# Substitutions in a minibinder against a UPAR/Ly6 domain-containing protein

An arginine, the last of three in a row, marked the binding site on the target, a UPAR/Ly6 domain-containing protein from the lizard Podarcis lilfordi. The site combined this basic stretch with a largely hydrophobic surface of strands and loops.

Target sequence: MRILLCTGLLLSLFSVGAPLQCMTCLYLYNNTCLMRQARKCSEDTCREVALQSNIFAEDNLSLTYSDCANTQDCIPGTFSISGGTPRFFRMQAECCNTDVCNENPIQLQPESFGPLQCPFCFTKNANDCVVIDTHNCPIGETKCITFAGFMQQAGTSQVWAAFKGCATPDFCNFITTLPTGVRRRLNVLLRFNVTQATCVDAQPSSYTSGL

Starting minibinder sequence: MKELVKKQKKGLKEGKATRELMLEASRAIMEFMRNSSGDDDDPVSDEEYEQFSEALKLLDKLLKLADEQ

A model of the two together, with the target as the first chain:
Amino acid sequence: MRILLCTGLLLSLFSVGAPLQCMTCLYLYNNTCLMRQARKCSEDTCREVALQSNIFAEDNLSLTYSDCANTQDCIPGTFSISGGTPRFFRMQAECCNTDVCNENPIQLQPESFGPLQCPFCFTKNANDCVVIDTHNCPIGETKCITFAGFMQQAGTSQVWAAFKGCATPDFCNFITTLPTGVRRRLNVLLRFNVTQATCVDAQPSSYTSGL
Amino acid sequence: MKELVKKQKKGLKEGKATRELMLEASRAIMEFMRNSSGDDDDPVSDEEYEQFSEALKLLDKLLKLADEQ
């Protein structure tokens, strides 16, 4: 026990590789990052997030950030919803585990619209909203979402609302797997407490009458 | 985060977006984001979140003010 245990503990300590290095930075809108630097992480992955949103407030939120993260806290994907012009939320997240692999900020691309359509509505302080129109979805938003609950993005007031619109599969998977009534974050920038969330496949305009 | 928000509001009222203030805000915001990993039982209180949200909004205003000068 004495020598074998000490040797085992020392080997464990010496078998730890060099700490992962990740870029750390915050970009607001088009500003240069004031604190751009590579840091040694105690975490096990590098994260890069880009976000643009005006879905909950008139003002656009636009930011990109790079940091160290644990794998369980980094959810890669494209998380978007669209509620007709001008309401949208778009987030892209990437995770990687090689030194400074997050050195290039994600640049969210302009929206291109395709043939898929979803019903649209948005009503504050309600659990349901009345559909008055349909809209073509951005390419990649292949689901129609129905959502109600509390939503808040950083820099804005919380809102309780009902929403119908287009969504990506990644957003639908995230929001429909939440337990009802449980507050959860997609990341620190967004908080949700949903009372309902359902998604269905979006259809081309010739099929929208069957929604 | 309360004290930072007070400094940011003072800077905006006086039309002064100093580099030191913007660096202090950026550091505090990044530290909050790093320490606030998401989970179902969010340890971040509503008050902390509101102060973080305000600090982020005010940093954006400070950066825009600095670009105008």

The 69-residue binder faced the target with helix 2, helix 3 and the loop between them. All structures and effects on binding described here were computed by structure prediction, and none was measured in a laboratory. Each design made one substitution in the template, meaning the best design up to that point.

Design 1. D67E, near the end of helix 3, scored below the starting template. The aspartate had only grazed target N31, and with glutamate the binder could not be placed reliably on the target. The substitution kept the charge and added just a methylene group, so this marginal contact did not explain the result.

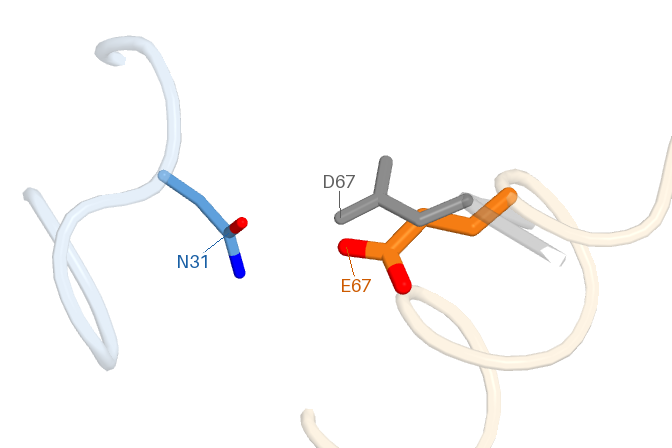
D67E beside target N31, with the old side chain in gray, the new one in orange and target residues in blue. The close-ups each come from a single predicted structure, whose polar contacts are dashed; only those that persist from model to model count as bonds in the text.

Design 2. R19A, in helix 2, gave a poorer predicted binder. The arginine had made only glancing contact with target L34, yet the alanine variant had no dependable binding position. Losing a positive charge may have mattered indirectly, but the contacts offered no clear cause.

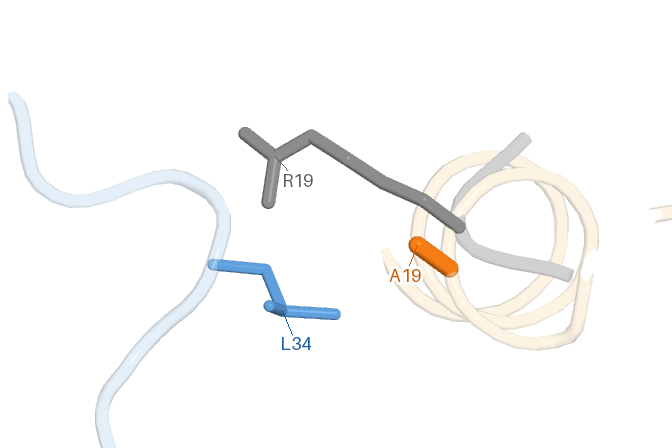
R19A near target L34, with the variant superimposed on the template's pose.

Design 3. Y49V, in helix 3, was expected to reduce affinity. The tyrosine had rested against target Q152, A154 and R191 and hydrogen-bonded to the backbone of A154, V188 and L189. With valine, the placement of the binder became uncertain. A short, branched side chain probably could not reach across this pocket, and it offered no hydrogen-bonding group.

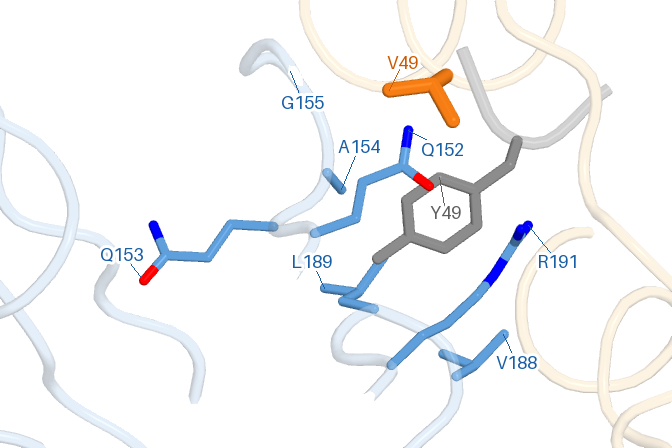
Y49V among target Q152, A154, V188, L189 and R191.

Design 4. M33I, in helix 2, greatly improved predicted binding and was carried forward in the new template. Isoleucine lay against target Y65 and V188, as methionine had. Elsewhere, binder S26 lost target M35, while helix 3 engaged target Y29 through new hydrogen bonds from D60 and D67 and packing from L63. The stiffer isoleucine may have seated the helices more favorably while preserving the hydrophobic contact.

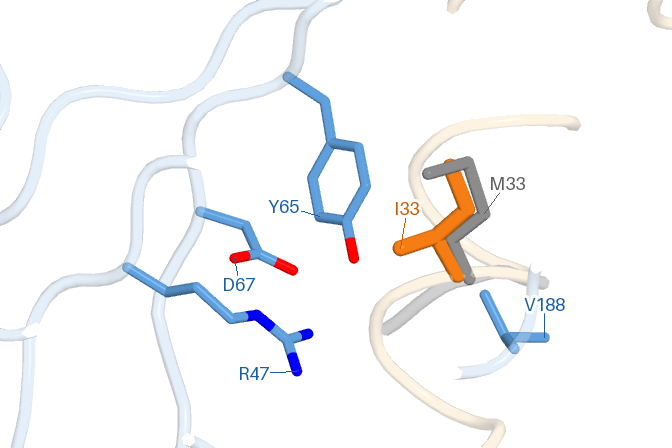
M33I with target R47, Y65, D67 and V188.

Design 5. L23V, in helix 2, came out far behind in the prediction. Valine kept the leucine's partners, target L34 and M35. Although some contacts formed elsewhere, binder F32 lost target V188, binder L56 lost target L28, and binder D60 lost its hydrogen bond to the target Y29 backbone. The shorter side chain, which also favors helices less, may have altered how the whole binder sat.

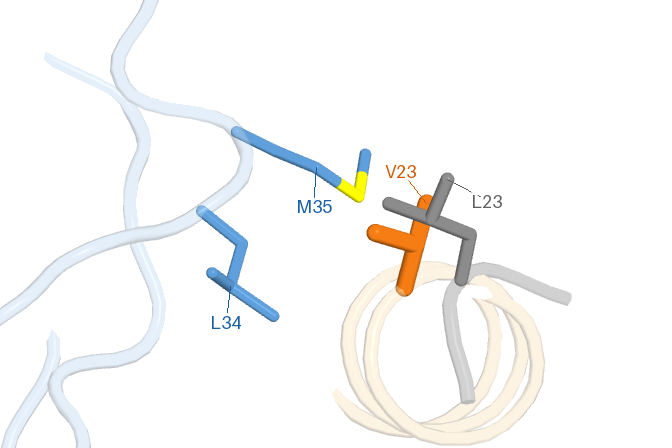
L23V beside target L34 and M35.

Design 6. Y49W left predicted binding essentially unchanged, and the template kept its tyrosine. Tryptophan gave up the hydrogen bonds to the target backbone, formed one to Q152, and extended the packing to R185, V188 and L189. Binder L56 gained target L26, while binder F32 lost target V188. The broader ring contact plausibly offset the lost interactions.

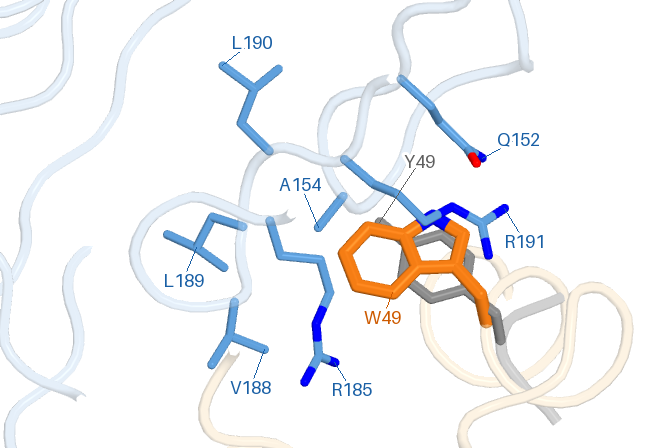
Y49W among target Q152, A154, R185, V188, L189 and R191.

Design 7. K64M, in helix 3, scored below the template. The lysine had leaned on target Y29, whereas methionine found no lasting partner. Binder D60 also lost its hydrogen bond to Y29, and binder L63 parted from target L28 and Y29. Despite new contacts from the binder loop, the result suggested that lysine helped hold this end of the helix against the aromatic ring.

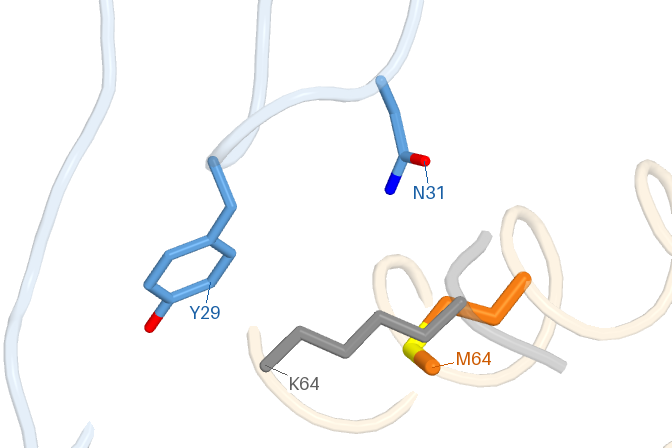
K64M near target Y29 and N31.

Design 8. M30T, in helix 2, was expected to reduce affinity sharply. Methionine had covered target C25, L26 and Y65, and the threonine variant yielded no trustworthy arrangement of the complex. Threonine was probably too short and too polar for this hydrophobic patch of strands.

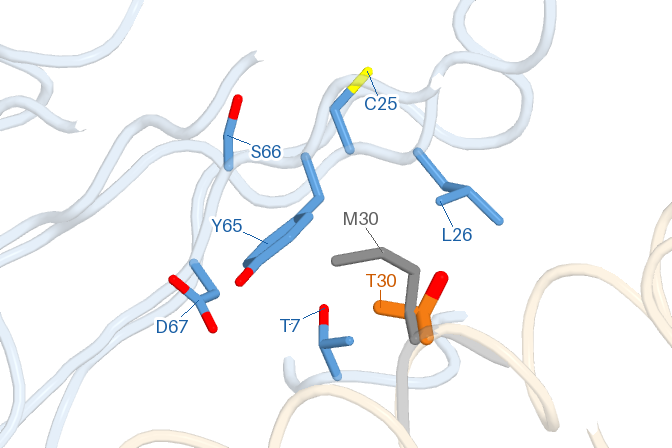
M30T with target C25, L26, Y65 and their neighbors.

Design 9. D40L, in the binder loop, made a much poorer predicted binder. The aspartate had formed a salt bridge with target R184, whereas leucine only brushed I75, R184 and R185. Binder D41 took over the salt bridge, but binder L23, F32 and L56 lost hydrophobic contacts. A bulky nonpolar residue in this acidic loop may have disturbed the seating of both helices.

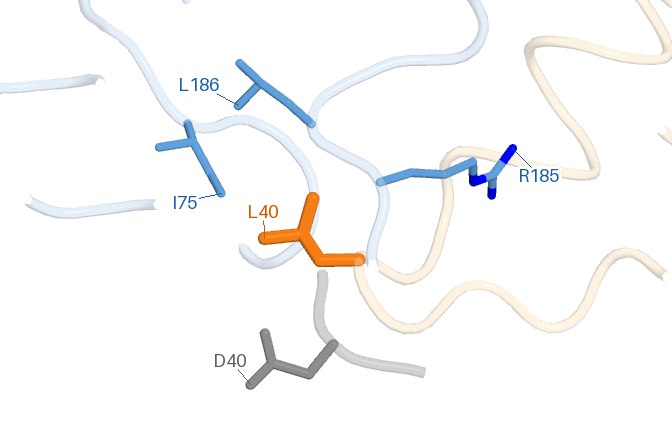
D40L near target I75, R185 and L186, with the old binder superimposed on the new pose.

Design 10. Y49E greatly reduced predicted binding. Glutamate kept none of the tyrosine's pocket contacts and merely skimmed target G155, T156 and S157. The binder shifted, separating its F32 from target V188 and its D42 from target R185. Despite the nearby arginines, the pocket appeared to suit a large ring better than a carboxylate, which is costly to bury.

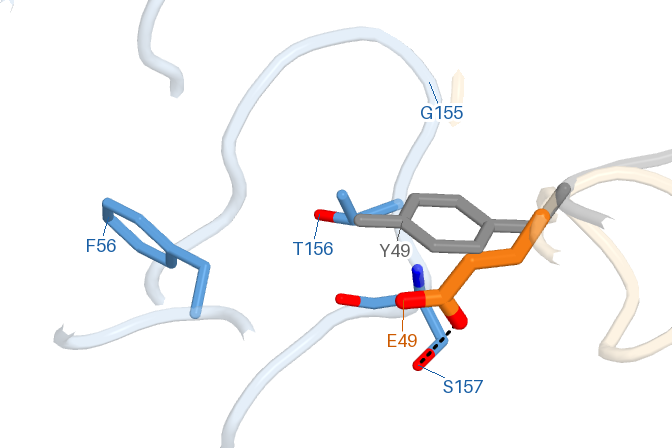
Y49E near target F56, G155, T156 and S157, with the old binder overlaid on the new pose.

Design 11. L63V, in binder helix 3, scored far below the template. Leucine had spanned target L28, Y29, T32 and L34, but valine reached only L28 and Y29. Other losses included the packing of binder L56 on target L28 and the hydrogen bond from binder D60 to target Y29. The extra length of leucine seemed necessary to cover this target loop.

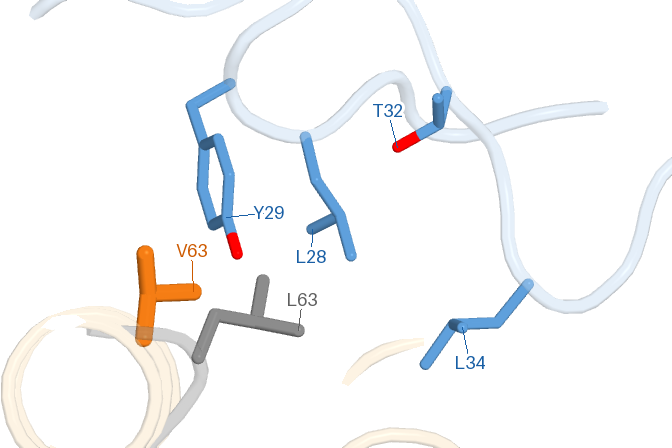
Binder L63V against target L28, Y29, T32 and L34.

Design 12. Y49D came out far behind in the prediction. In place of the tyrosine's packing and backbone hydrogen bonds around target A154, V188 and L189, there was no well-defined complex. Aspartate is short like valine and charged like glutamate, so the result supported the inference that this pocket preferred an aromatic side chain.

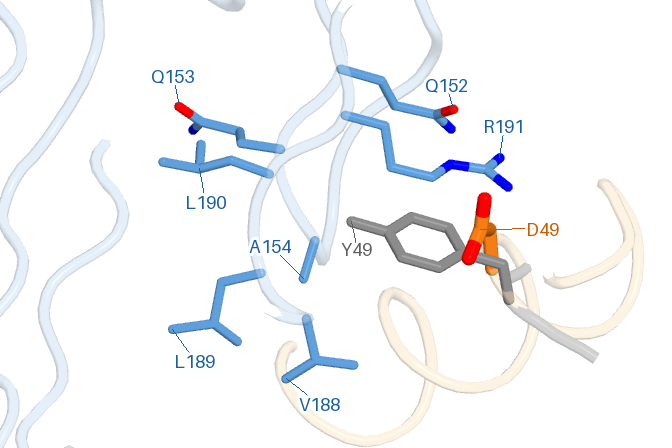
Y49D among target Q152, A154, V188, L189 and R191, with the variant overlaid on the template's pose.

Design 13. D42A, in the binder loop, was expected to reduce affinity substantially. The aspartate had formed salt bridges with target R185 and R191, whereas alanine scarcely reached R185. Helix 3 also lost contacts with target L28, Y29 and L34. Charge pairing here probably anchored the loop and helped orient the rest of the binder.

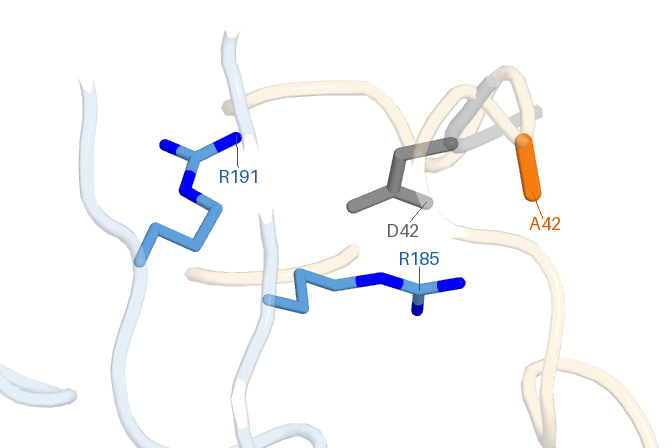
D42A beside target R185 and R191.

Design 14. L56V, in helix 3, gave a better predicted binder, and the template now carried it alongside M33I. Leucine had touched target L28 and L63, while valine met target L61 instead. The backbone of binder D42 gained hydrogen bonding to target R183, and that of V44 to R183 and R191, although binder S36 and S53 lost hydrogen bonds. The smaller hydrophobic residue may have let the loop settle against the arginines, but similar bonding from V44 to R191 had also appeared in poorer designs.

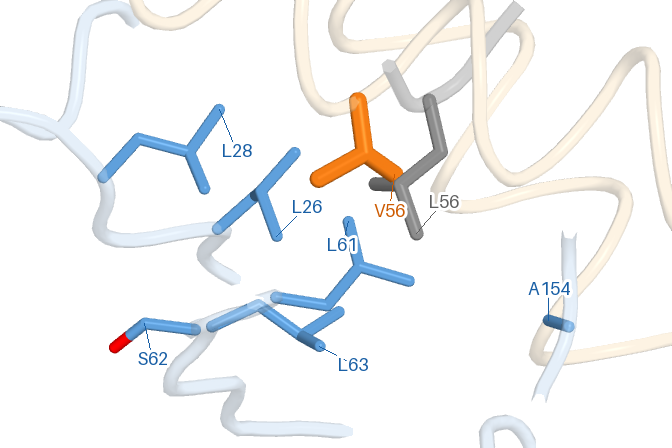
L56V with target L26, L28, L61, L63 and A154.

Design 15. F52Y, in helix 3, reduced predicted binding. Either ring rested on target V188, but with tyrosine present, binder Y49 lost its packing on target A154 and V188, and binder K57 lost that on target L61. Binder R34 also came near the like-charged target R39. The added hydroxyl may have been poorly accommodated in these nonpolar surroundings, unsettling the adjacent pocket.

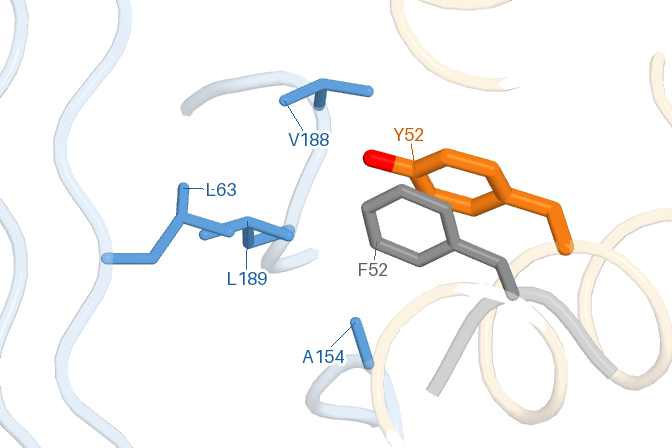
F52Y among target L63, A154, V188 and L189.

Design 16. D40S scored about level with the template and was not retained. The aspartate had contacted target V182 and formed a salt bridge with R184, while serine lay only at the fringe of R183 and R184. That salt bridge therefore seemed dispensable, at least in this template. The penalty for D40L more likely reflected leucine's bulk or hydrophobicity than the missing charge.

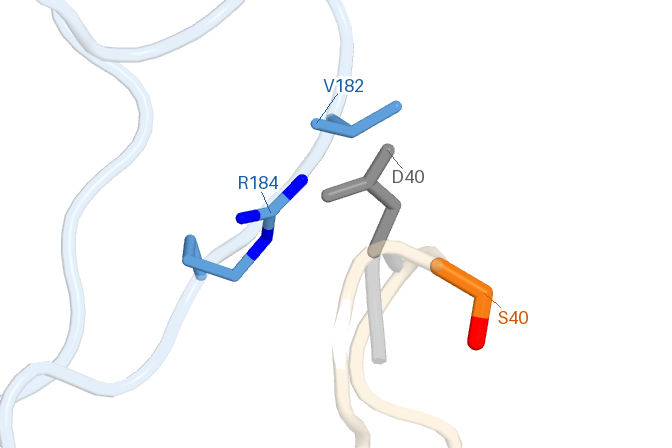
D40S near target V182 and R184.

Design 17. G38K, in the binder loop, came out behind in the prediction. Glycine had lightly touched target D73 and R184, and lysine made no persistent contact. The loop may have needed glycine's flexibility, or a positive charge may have been unfavorable near the target's arginines. The contacts did not distinguish these possibilities.

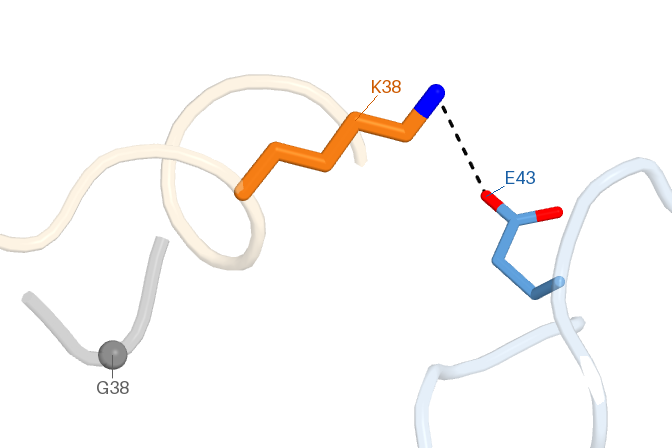
G38K with target E43, the old binder being superimposed on the new pose.

Design 18. Y49W, now made in the template containing V56, was expected to enhance affinity and was retained. Tyrosine had packed against target Q152, A154, V188 and R191, and tryptophan added Q153, R185, L189 and L190. It kept the hydrogen bond to the V188 backbone but not those to L189 and L190. Binder D42 gained packing on target R191, while binder I33 lost target V188. The larger ring probably filled the pocket more completely. Since the same substitution had been neutral in design 6, its benefit appeared to depend on L56V, the only difference between the two templates.

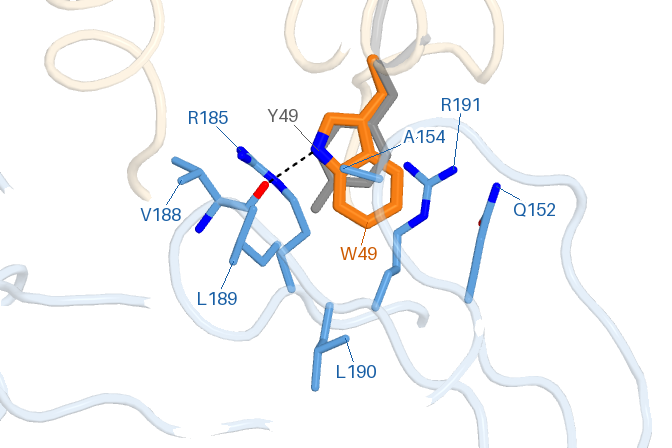
Y49W with target Q152, A154, R185, V188, L189, L190 and R191.

Design 18 was the best overall. It combined M33I, L56V and Y49W, scored far above the starting binder and had a confidently predicted interface.

Final minibinder sequence: MKELVKKQKKGLKEGKATRELMLEASRAIMEFIRNSSGDDDDPVSDEEWEQFSEAVKLLDKLLKLADEQ

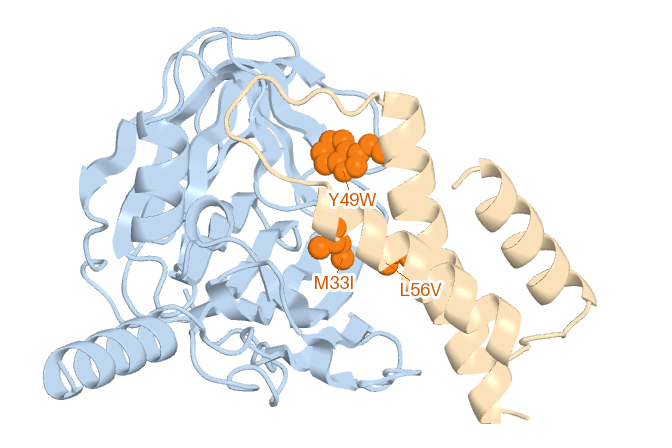
The final complex, with the target in pale blue, the binder in pale orange and the side chains that differ from the start as orange spheres.

Against this target, the predictions favored hydrophobic helix faces joined by an acidic loop. Binder position 49 called for a large aromatic residue able to donate a hydrogen bond in the pocket lined by target Q152, A154, V188 and R191, with tryptophan preferred once position 56 was valine. Aspartate was favored at binder position 42, opposite target R185 and R191, whereas position 40 accepted either aspartate or serine. On helix 2, the preferred residues were leucine at 23 against target L34 and M35, methionine at 30 against C25, L26 and Y65, and isoleucine at 33 against Y65. On helix 3, they were phenylalanine at 52 against target V188, valine at 56 against L61, and leucine at 63 with lysine at 64 around Y29.

The predictions disfavored small or acidic residues at binder position 49, loss of the carboxylate at 42, leucine at 40, lysine at 38, an added hydroxyl at 52 and methionine at 64. R19A and D67E were also disfavored, without a clear structural reason. The preferred size of a hydrophobic side chain depended on its location: β-branched residues improved predicted binding at 33 and 56, while positions 23, 30 and 63 did far better with the longer reach of leucine or methionine.